Antibody Fv variants against Chryseobacterium immunity protein 35

The target is immunity protein 35 from Chryseobacterium: MNYTQKEILEKAKIILKDLQAKYYNEKNIKGASFEKEKSIHGNENKKLPCWTVLINEPVFNSSIFLYISDEDAEPIYIRSKHKTSEIIKNSDGTYIRK

The starting Fv, with its heavy (HC) and light (LC) chains each numbered sequentially: VH: QVQLQESGPGLVKPSETLSLTCTVSGFSIIRYRLHWVRQAPGKGLEWLGVIFGSTLVTYNTPFTSRLTISVDTSKNQFSLKLSSVTAADTAVYYCARNGSAPFEHWGQGTLVTVSS VL: EIVLTQSPDFQSVTPKEKVTITCRASQSVGTSLHWYQQKPDQSPKLLIKHATTLESGIPSRFSGSGSGTDFTLTINSLEAEDAATYYCQQKDETTYTFGQGTKLEIK

The two are predicted to dock like this:
């Protein structure tokens, strides 16, 4: 593990502020868990050390999963009840859904 | 382009506080690990501490009682304060940012001399 | 605490020769071992990351090998500009350590 749970949770706040904007609430962030060899959505042959951050979505009474690489603490994709979105960085460094 | 630049007084009196600032450009400081590293004249590199996400700090054990690292996001700067300095704290001080390796980008360094 | 011990401390070398520098960790660091070059009056520069991966823009004469506790930096055909001090560096869970350095000078 390159990153601690505390570091990943702090990075998750930054990412979610960008993605959720005015709907962001850090109290919805419930925790993070690590997998040494996580299969990546959309590329099942690629595995990497990965953190999964669990976020409550109270409006839909569901969960959101944010996936962060342990190699660089950068987000890979975010999964809600019915949608998976790749996360990329704008030229100014802001995280957005692809 | 990623850039880091140390600034601060080059001379500090014993028992006082050494205070340095690293001004950065080309990236957002809250998104990366930001380090202070020092090098006494003719000696090797010594890691002092790291800050991540403006709030998570880790200090090298010998410095836990004297060292403070903090961030000013509005100025795109992070700072080092080392209290109760002695001649042993005379060194070149570097700021650095991580990438896939811990010290991928470095400032040019600034010499701080502790002398009466 | 993990201690990194480099060998040799100092080496006087001839251009075009092969140079080998070692780094030993007191405990296993897996492949979390990186190499830096520091020329006189300059900041350190990353050479090798994760034991074996060459940093972009670094000449191919540099290579790294090893895992666990024993690591090697190799310069396959030394050039005069390679005169510098070389540091290995590791990260455990929360802390960072450097080896004591290896100084290379040109004969």
């Amino acid at each position: 593990m390159n990153y601690t749970q505390k570091e990943i949770l702090e990075k998750a706040k930054i990412i979610l502020k960008d993605l959720q904007a005015k709907y962001y609430n850090e109290k919805n962030i419930k925790g993070a868990s690590f997998e040494k060899e996580k299969s990546i959505h959309g590329n099942e042959n690629k595995k990497l050390p990965c953190w999964t951050v669990l976020i409550n979505e109270p409006v839909f009474n569901s969960s959101i999963f944010l996936y962060i690489s342990d190699e660089d603490a950068e987000p890979i994709y975010i999964r809600s009840k019915h949608k998976t979105s790749e996360i990329i960085k704008n030229s100014d460094g802001t995280y957005i859904r692809k | 382009q990623v850039q880091l630049q140390e600034s601060g007084p080059g001379l500090v009196k014993p028992s006082e506080t050494l205070s340095l600032t690293c001004t950065v450009s080309g990236f957002s400081i809250i998104r990366y690990r930001l380090h202070w590293v020092r090098q006494a004249p003719g000696k090797g590199l010594e890691w002092l501490g790291v800050i991540f996400g403006s709030t998570l700090v880790t200090y090298n054990t010998p410095f836990t009682s004297r060292l403070t690292i903090s961030v000013d996001t509005s100025k795109n700067q992070f700072s080092l304060k080392l209290s109760s300095v002695t001649a042993a704290d005379t060194a070149v001080y570097y700021c650095a940012r991580n990438g896939s390796a811990p010290f991928e980008h470095w400032g040019q360094g600034t010499l701080v001399t502790v002398s009466s | 605490e993990i201690v990194l011990t480099q060998s040799p401390d100092f080496q006087s070398v001839t251009p075009k020769e092969k140079v080998t520098i070692t780094c030993r960790a007191s405990q296993s660091v897996g492949t979390s071992l990186h190499w830096y070059q520091q020329k006189p009056d300059q900041s350190p520069k990353l050479l090798i990351k994760h034991a074996t991966t060459l940093e972009s823009g670094i000449p191919s004469r540099f290579s790294g090998s090893g895992s666990g506790t024993d690591f090697t930096l190799t310069i396959n055909s030394l050039e005069a500009e390679d005169a510098a001090t070389y540091y290995c560096q590791q990260k455990d869970e929360t802390t960072y350590t450097f080896g004591q350095g290896t100084k290379l000078e040109i004969k």

Every structure and binding outcome here is a prediction, with no measurement behind it.

The first step changes HC leucine 56 to serine. In CDR-H2, the leucine rests against Lys6, Glu7 and Glu10 on a target helix. The variant ranks lower than the starting design, which remains the baseline. It has no reliable pose, but serine is probably too small and polar to cover the carbon stems of those side chains.

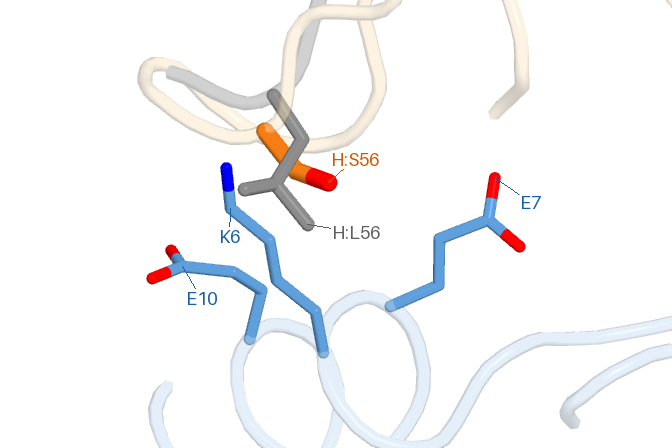
HC leucine 56 to serine, with the old side chain gray, the new one orange, and target Lys6, Glu7 and Glu10 blue. Here and below, any dashes link polar atoms that lie close in one sampled model; the text goes by what most predictions agree on, which may be fewer bonds.

The next step pairs HC arginine 33 to lysine with LC glutamate 93 to asparagine. The CDR-H1 arginine forms a salt bridge with target Glu7, lies against Tyr3 and hydrogen-bonds to the Asn2 backbone, while the CDR-L3 glutamate has no consistent contact. The ranking is essentially unchanged, and neither substitution is kept. Lysine's positive charge may partly stand in for arginine's, but the pose is too uncertain to tell.

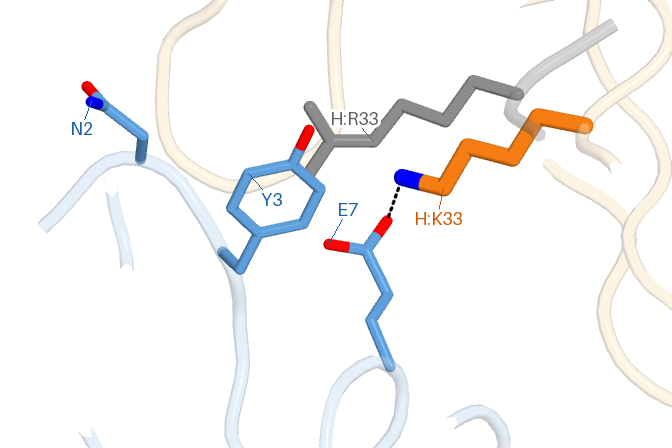
HC arginine 33 to lysine, with target Asn2, Tyr3 and Glu7.

HC glycine 99 to arginine adds a side chain at a CDR-H3 position with no regular partner on the target. This variant ranks higher and becomes the baseline. HC Arg99 lies against target Asp72, and its reach and positive charge plausibly suit that acidic loop.

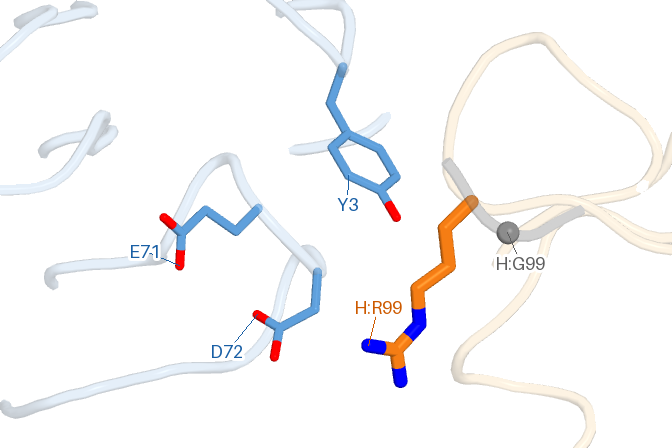
HC glycine 99 to arginine, overlaid in the new pose with target Tyr3, Glu71 and Asp72.

HC phenylalanine 52 to asparagine replaces a CDR-H2 ring that now sits against target Tyr3 and Glu7. The result ranks far lower, so phenylalanine stays. No dependable pose emerges, though a small amide presumably cannot supply the ring's broad packing surface.

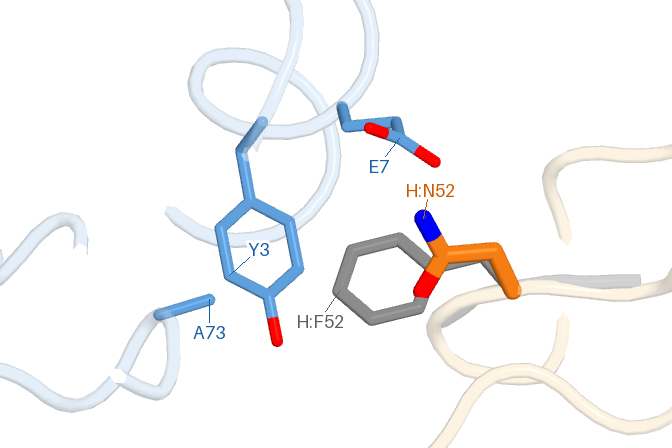
HC phenylalanine 52 to asparagine, overlaid on the earlier pose with target Tyr3, Glu7 and Ala73.

HC arginine 31 to aspartate reverses a charge in CDR-H1. In the baseline, the arginine forms a salt bridge with target Glu74 but sits near the positive Lys89. Ranking far higher, the variant takes over as the baseline. HC Asp31 forms salt bridges with target Lys11 and Lys89, and HC Arg99 gains one with target Glu74. These pairings appear to outweigh the repulsion expected from having the aspartate near that glutamate and the arginine near both lysines.

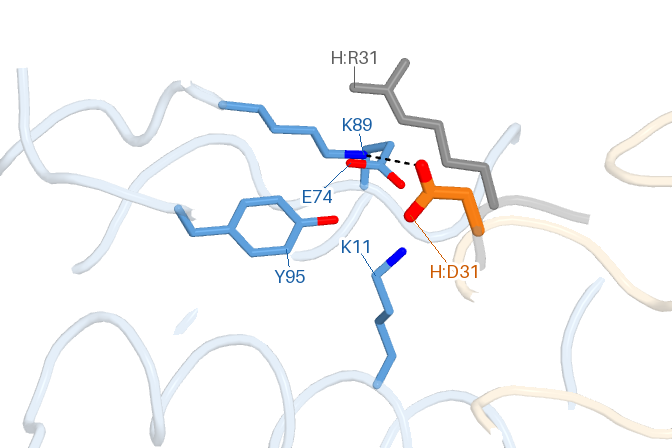
HC arginine 31 to aspartate, with target Lys11, Glu74, Lys89 and Tyr95.

HC phenylalanine 52 to histidine exchanges the ring beside target Tyr3 and Glu7 for a different one. It ranks far lower and is dropped. The binder cannot be placed with confidence, but together with the asparagine result this suggests that the site needs a large, nonpolar side chain and that aromaticity alone is insufficient.

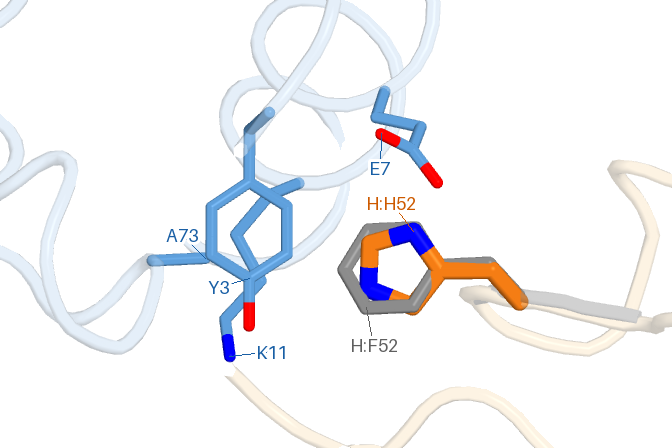
HC phenylalanine 52 to histidine, overlaid on the earlier pose with target Tyr3, Glu7, Lys11 and Ala73.

HC arginine 33 to leucine alters the residue that engages target Asn2, Tyr3 and Glu7. The variant ranks far lower, leaving the baseline in place. Its pose is unresolved, but a likely cause is that leucine's side chain can form neither the salt bridge nor the hydrogen bond.

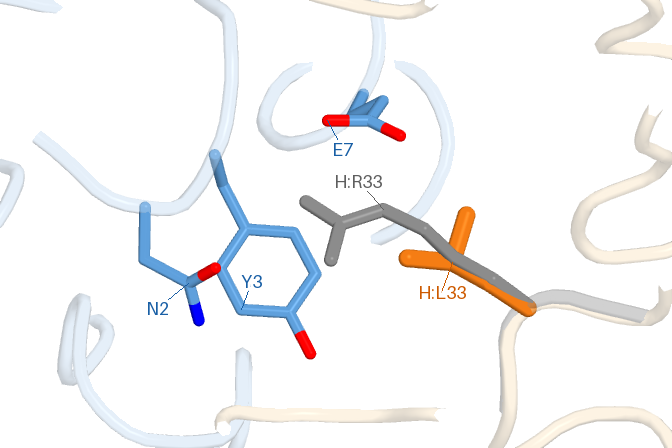
HC arginine 33 to leucine, overlaid on the earlier pose with target Asn2, Tyr3 and Glu7.

Another step combines HC aspartate 31 to asparagine with LC lysine 91 to glycine. The aspartate pairs with target Lys11 and Lys89, and the CDR-L3 lysine hydrogen-bonds to the backbone of target Asn2. Together they rank lower and are not kept. HC Asn31 trades the salt bridges for hydrogen bonds to target Tyr3, Lys11 and Glu74, while LC Gly91 makes no lasting contact. Nearby contacts also rearrange, with CDR-H2 gaining backbone hydrogen bonds to target Glu10. Either lost charge could account for the decline.

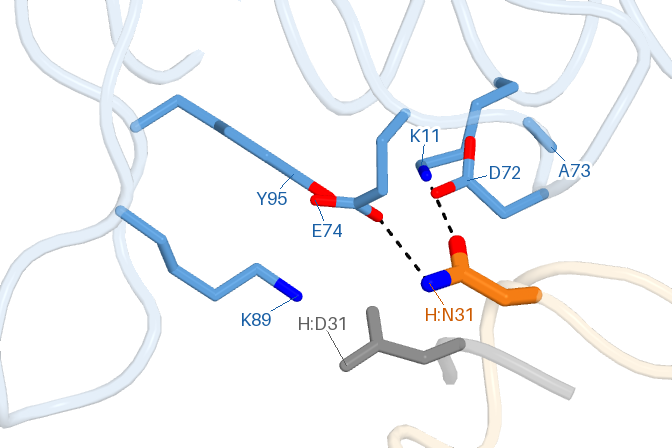
HC aspartate 31 to asparagine, with target residues including Lys11, Glu74 and Lys89.

HC leucine 56 to lysine puts a charge where the leucine covers target Lys6 and Glu7. This substitution ranks far lower and is discarded. There is no trustworthy pose to inspect, but as with serine, the position seems to prefer nonpolar packing, despite the nearby glutamates.

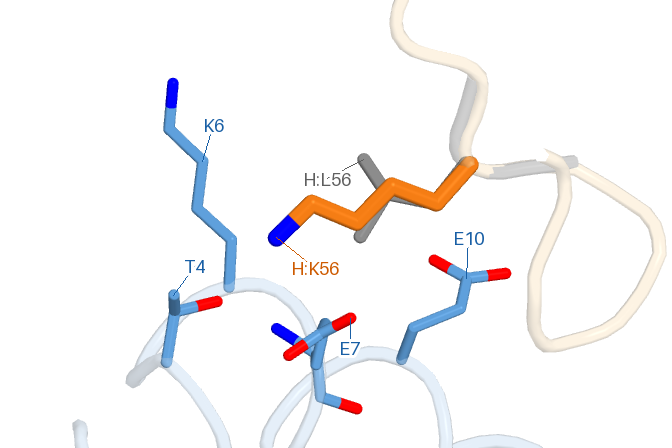
HC leucine 56 to lysine, overlaid on the earlier pose with target Thr4, Lys6, Glu7 and Glu10.

HC arginine 33 to histidine comes together with HC threonine 55 to lysine. The arginine holds target Asn2, Tyr3 and Glu7, and the CDR-H2 threonine hydrogen-bonds to target Glu10. The pair ranks far lower, and the baseline stands. The binder shifts, with HC His33 hydrogen-bonding to the backbone of target Phe34 and HC Lys55 finding no stable partner. Losing the arginine may release the original pose, although the two effects are not separated.

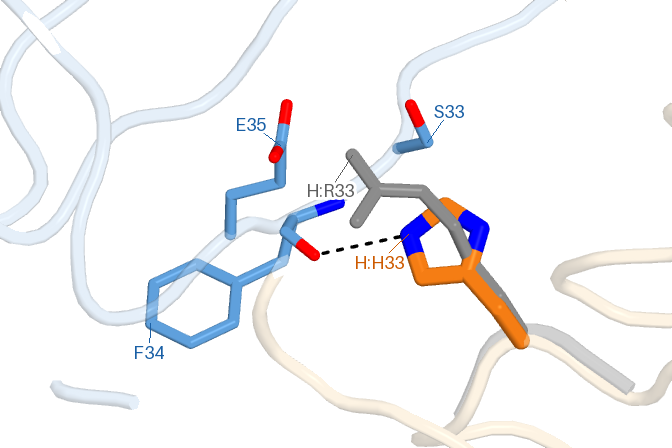
HC arginine 33 to histidine, overlaid in the new pose with target Ser33, Phe34 and Glu35.

The same positions, starting from the same contacts, are then changed by HC arginine 33 to phenylalanine and HC threonine 55 to arginine. This combination also ranks far lower and is set aside. It yields no convincing pose. A need for positive charge at HC position 33 would fit all the variants there, but the threonine substitution may contribute.

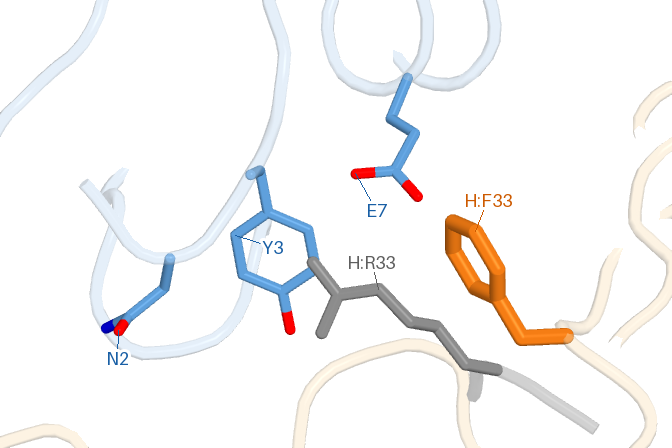
HC arginine 33 to phenylalanine, with target Asn2, Tyr3 and Glu7.

LC threonine 94 to leucine enlarges a CDR-L3 residue that touches target Glu7. The variant ranks lower, so threonine is retained. Leucine reaches both Thr4 and Glu7 of the target, while HC Ser100 loses its hydrogen bond to the backbone of target Glu71. The extra bulk may disturb the fit elsewhere.

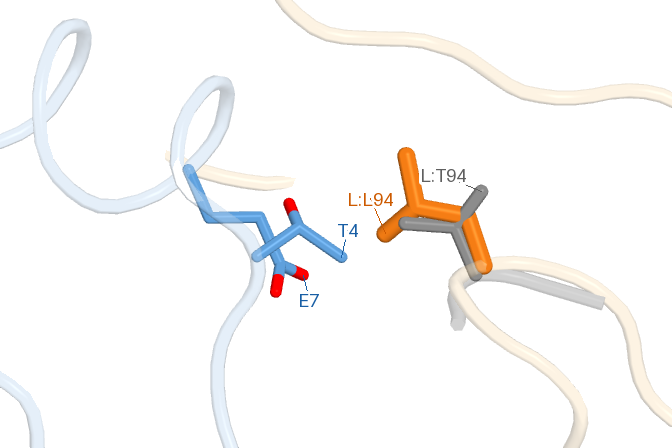
LC threonine 94 to leucine, with target Thr4 and Glu7.

HC serine 100 to lysine replaces the CDR-H3 residue that makes that bond to target Glu71. It ranks about level with the baseline and is not carried forward. The lysine lies along target Glu71 and Asp72, perhaps making up in packing for the lost hydrogen bond.

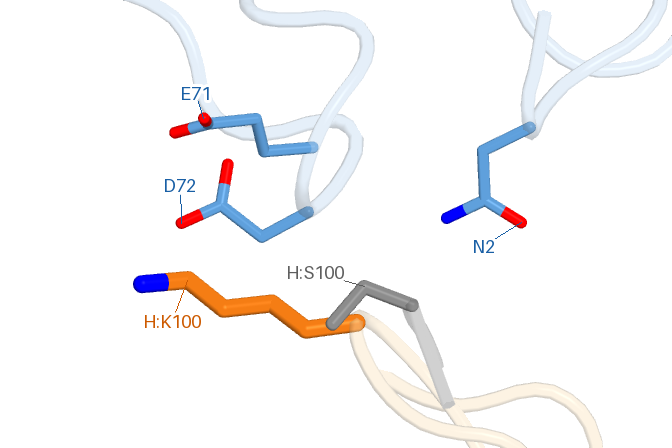
HC serine 100 to lysine, with target Asn2, Glu71 and Asp72.

The following step joins HC glycine 53 to leucine with HC arginine 99 to lysine. The CDR-H2 glycine only grazes target Glu10 and Ile14. The arginine hydrogen-bonds with target Tyr3 and Asp72 and forms a salt bridge with Glu74, close to Lys11 and Lys89. The variant ranks higher, and both substitutions enter the baseline. HC Leu53 nestles against target Glu10, Lys11 and Ile14. HC Lys99 keeps only packing against target Asp72, and HC Asp31 loses its bridge to target Lys11. Better coverage of the helix or reduced charge repulsion could explain the gain, but neither substitution is tested alone.

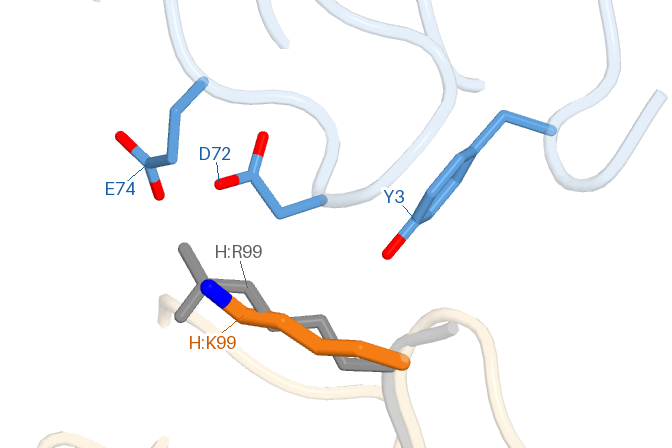
HC arginine 99 to lysine, with target Tyr3, Asp72 and Glu74.

HC lysine 99 to tryptophan and HC serine 100 to leucine together replace the residues touching target Asp72 and the Glu71 backbone. The design ranks far lower, and neither is adopted. Its pose is uncertain, but two hydrophobic side chains probably make a poor match for this acidic loop.

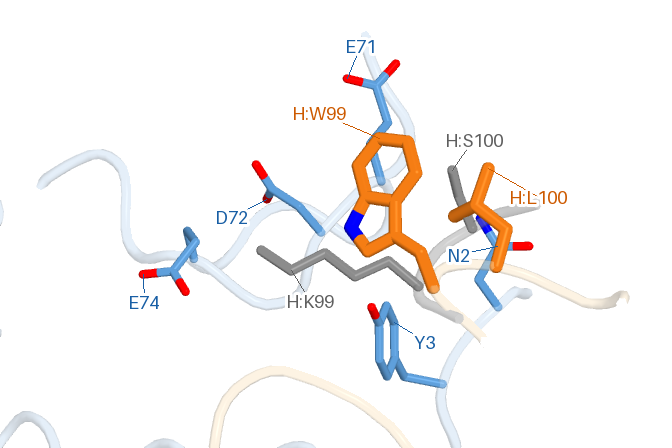
HC lysine 99 to tryptophan and HC serine 100 to leucine, with target Asn2, Tyr3, Glu71, Asp72 and Glu74.

The best design overall carries HC Asp31, HC Leu53 and HC Lys99. It ranks far higher than the start and has a confidently predicted interface.

Its sequence is: VH: QVQLQESGPGLVKPSETLSLTCTVSGFSIIDYRLHWVRQAPGKGLEWLGVIFLSTLVTYNTPFTSRLTISVDTSKNQFSLKLSSVTAADTAVYYCARNKSAPFEHWGQGTLVTVSS VL: EIVLTQSPDFQSVTPKEKVTITCRASQSVGTSLHWYQQKPDQSPKLLIKHATTLESGIPSRFSGSGSGTDFTLTINSLEAEDAATYYCQQKDETTYTFGQGTKLEIK

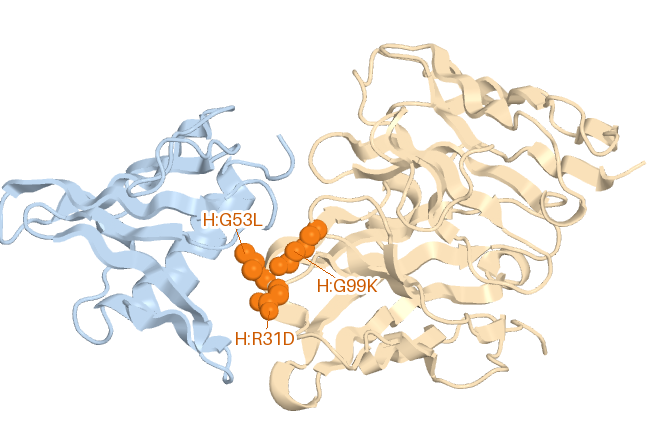
The final complex, with the target pale blue, the binder pale orange and side chains that differ from the start as orange spheres.

The predictions favor a binder that combines nonpolar packing along the target's first helix with well-placed charges. HC Phe52 and HC Leu56 carry that packing, joined in the best design by HC Leu53. HC Arg33 holds target Asn2, Tyr3 and Glu7, supported by LC Lys91 and a compact LC Thr94. HC position 31 is best acidic, facing target Lys89. At the target's acidic loop, the predictions favor a long, positive side chain at HC position 99 and accept serine or lysine at HC position 100. They argue against smaller polar residues at HC position 52, polar or positive ones at HC position 56, loss of the charge at HC position 33, extra bulk at LC position 94, and a hydrophobic pair at HC positions 99 and 100.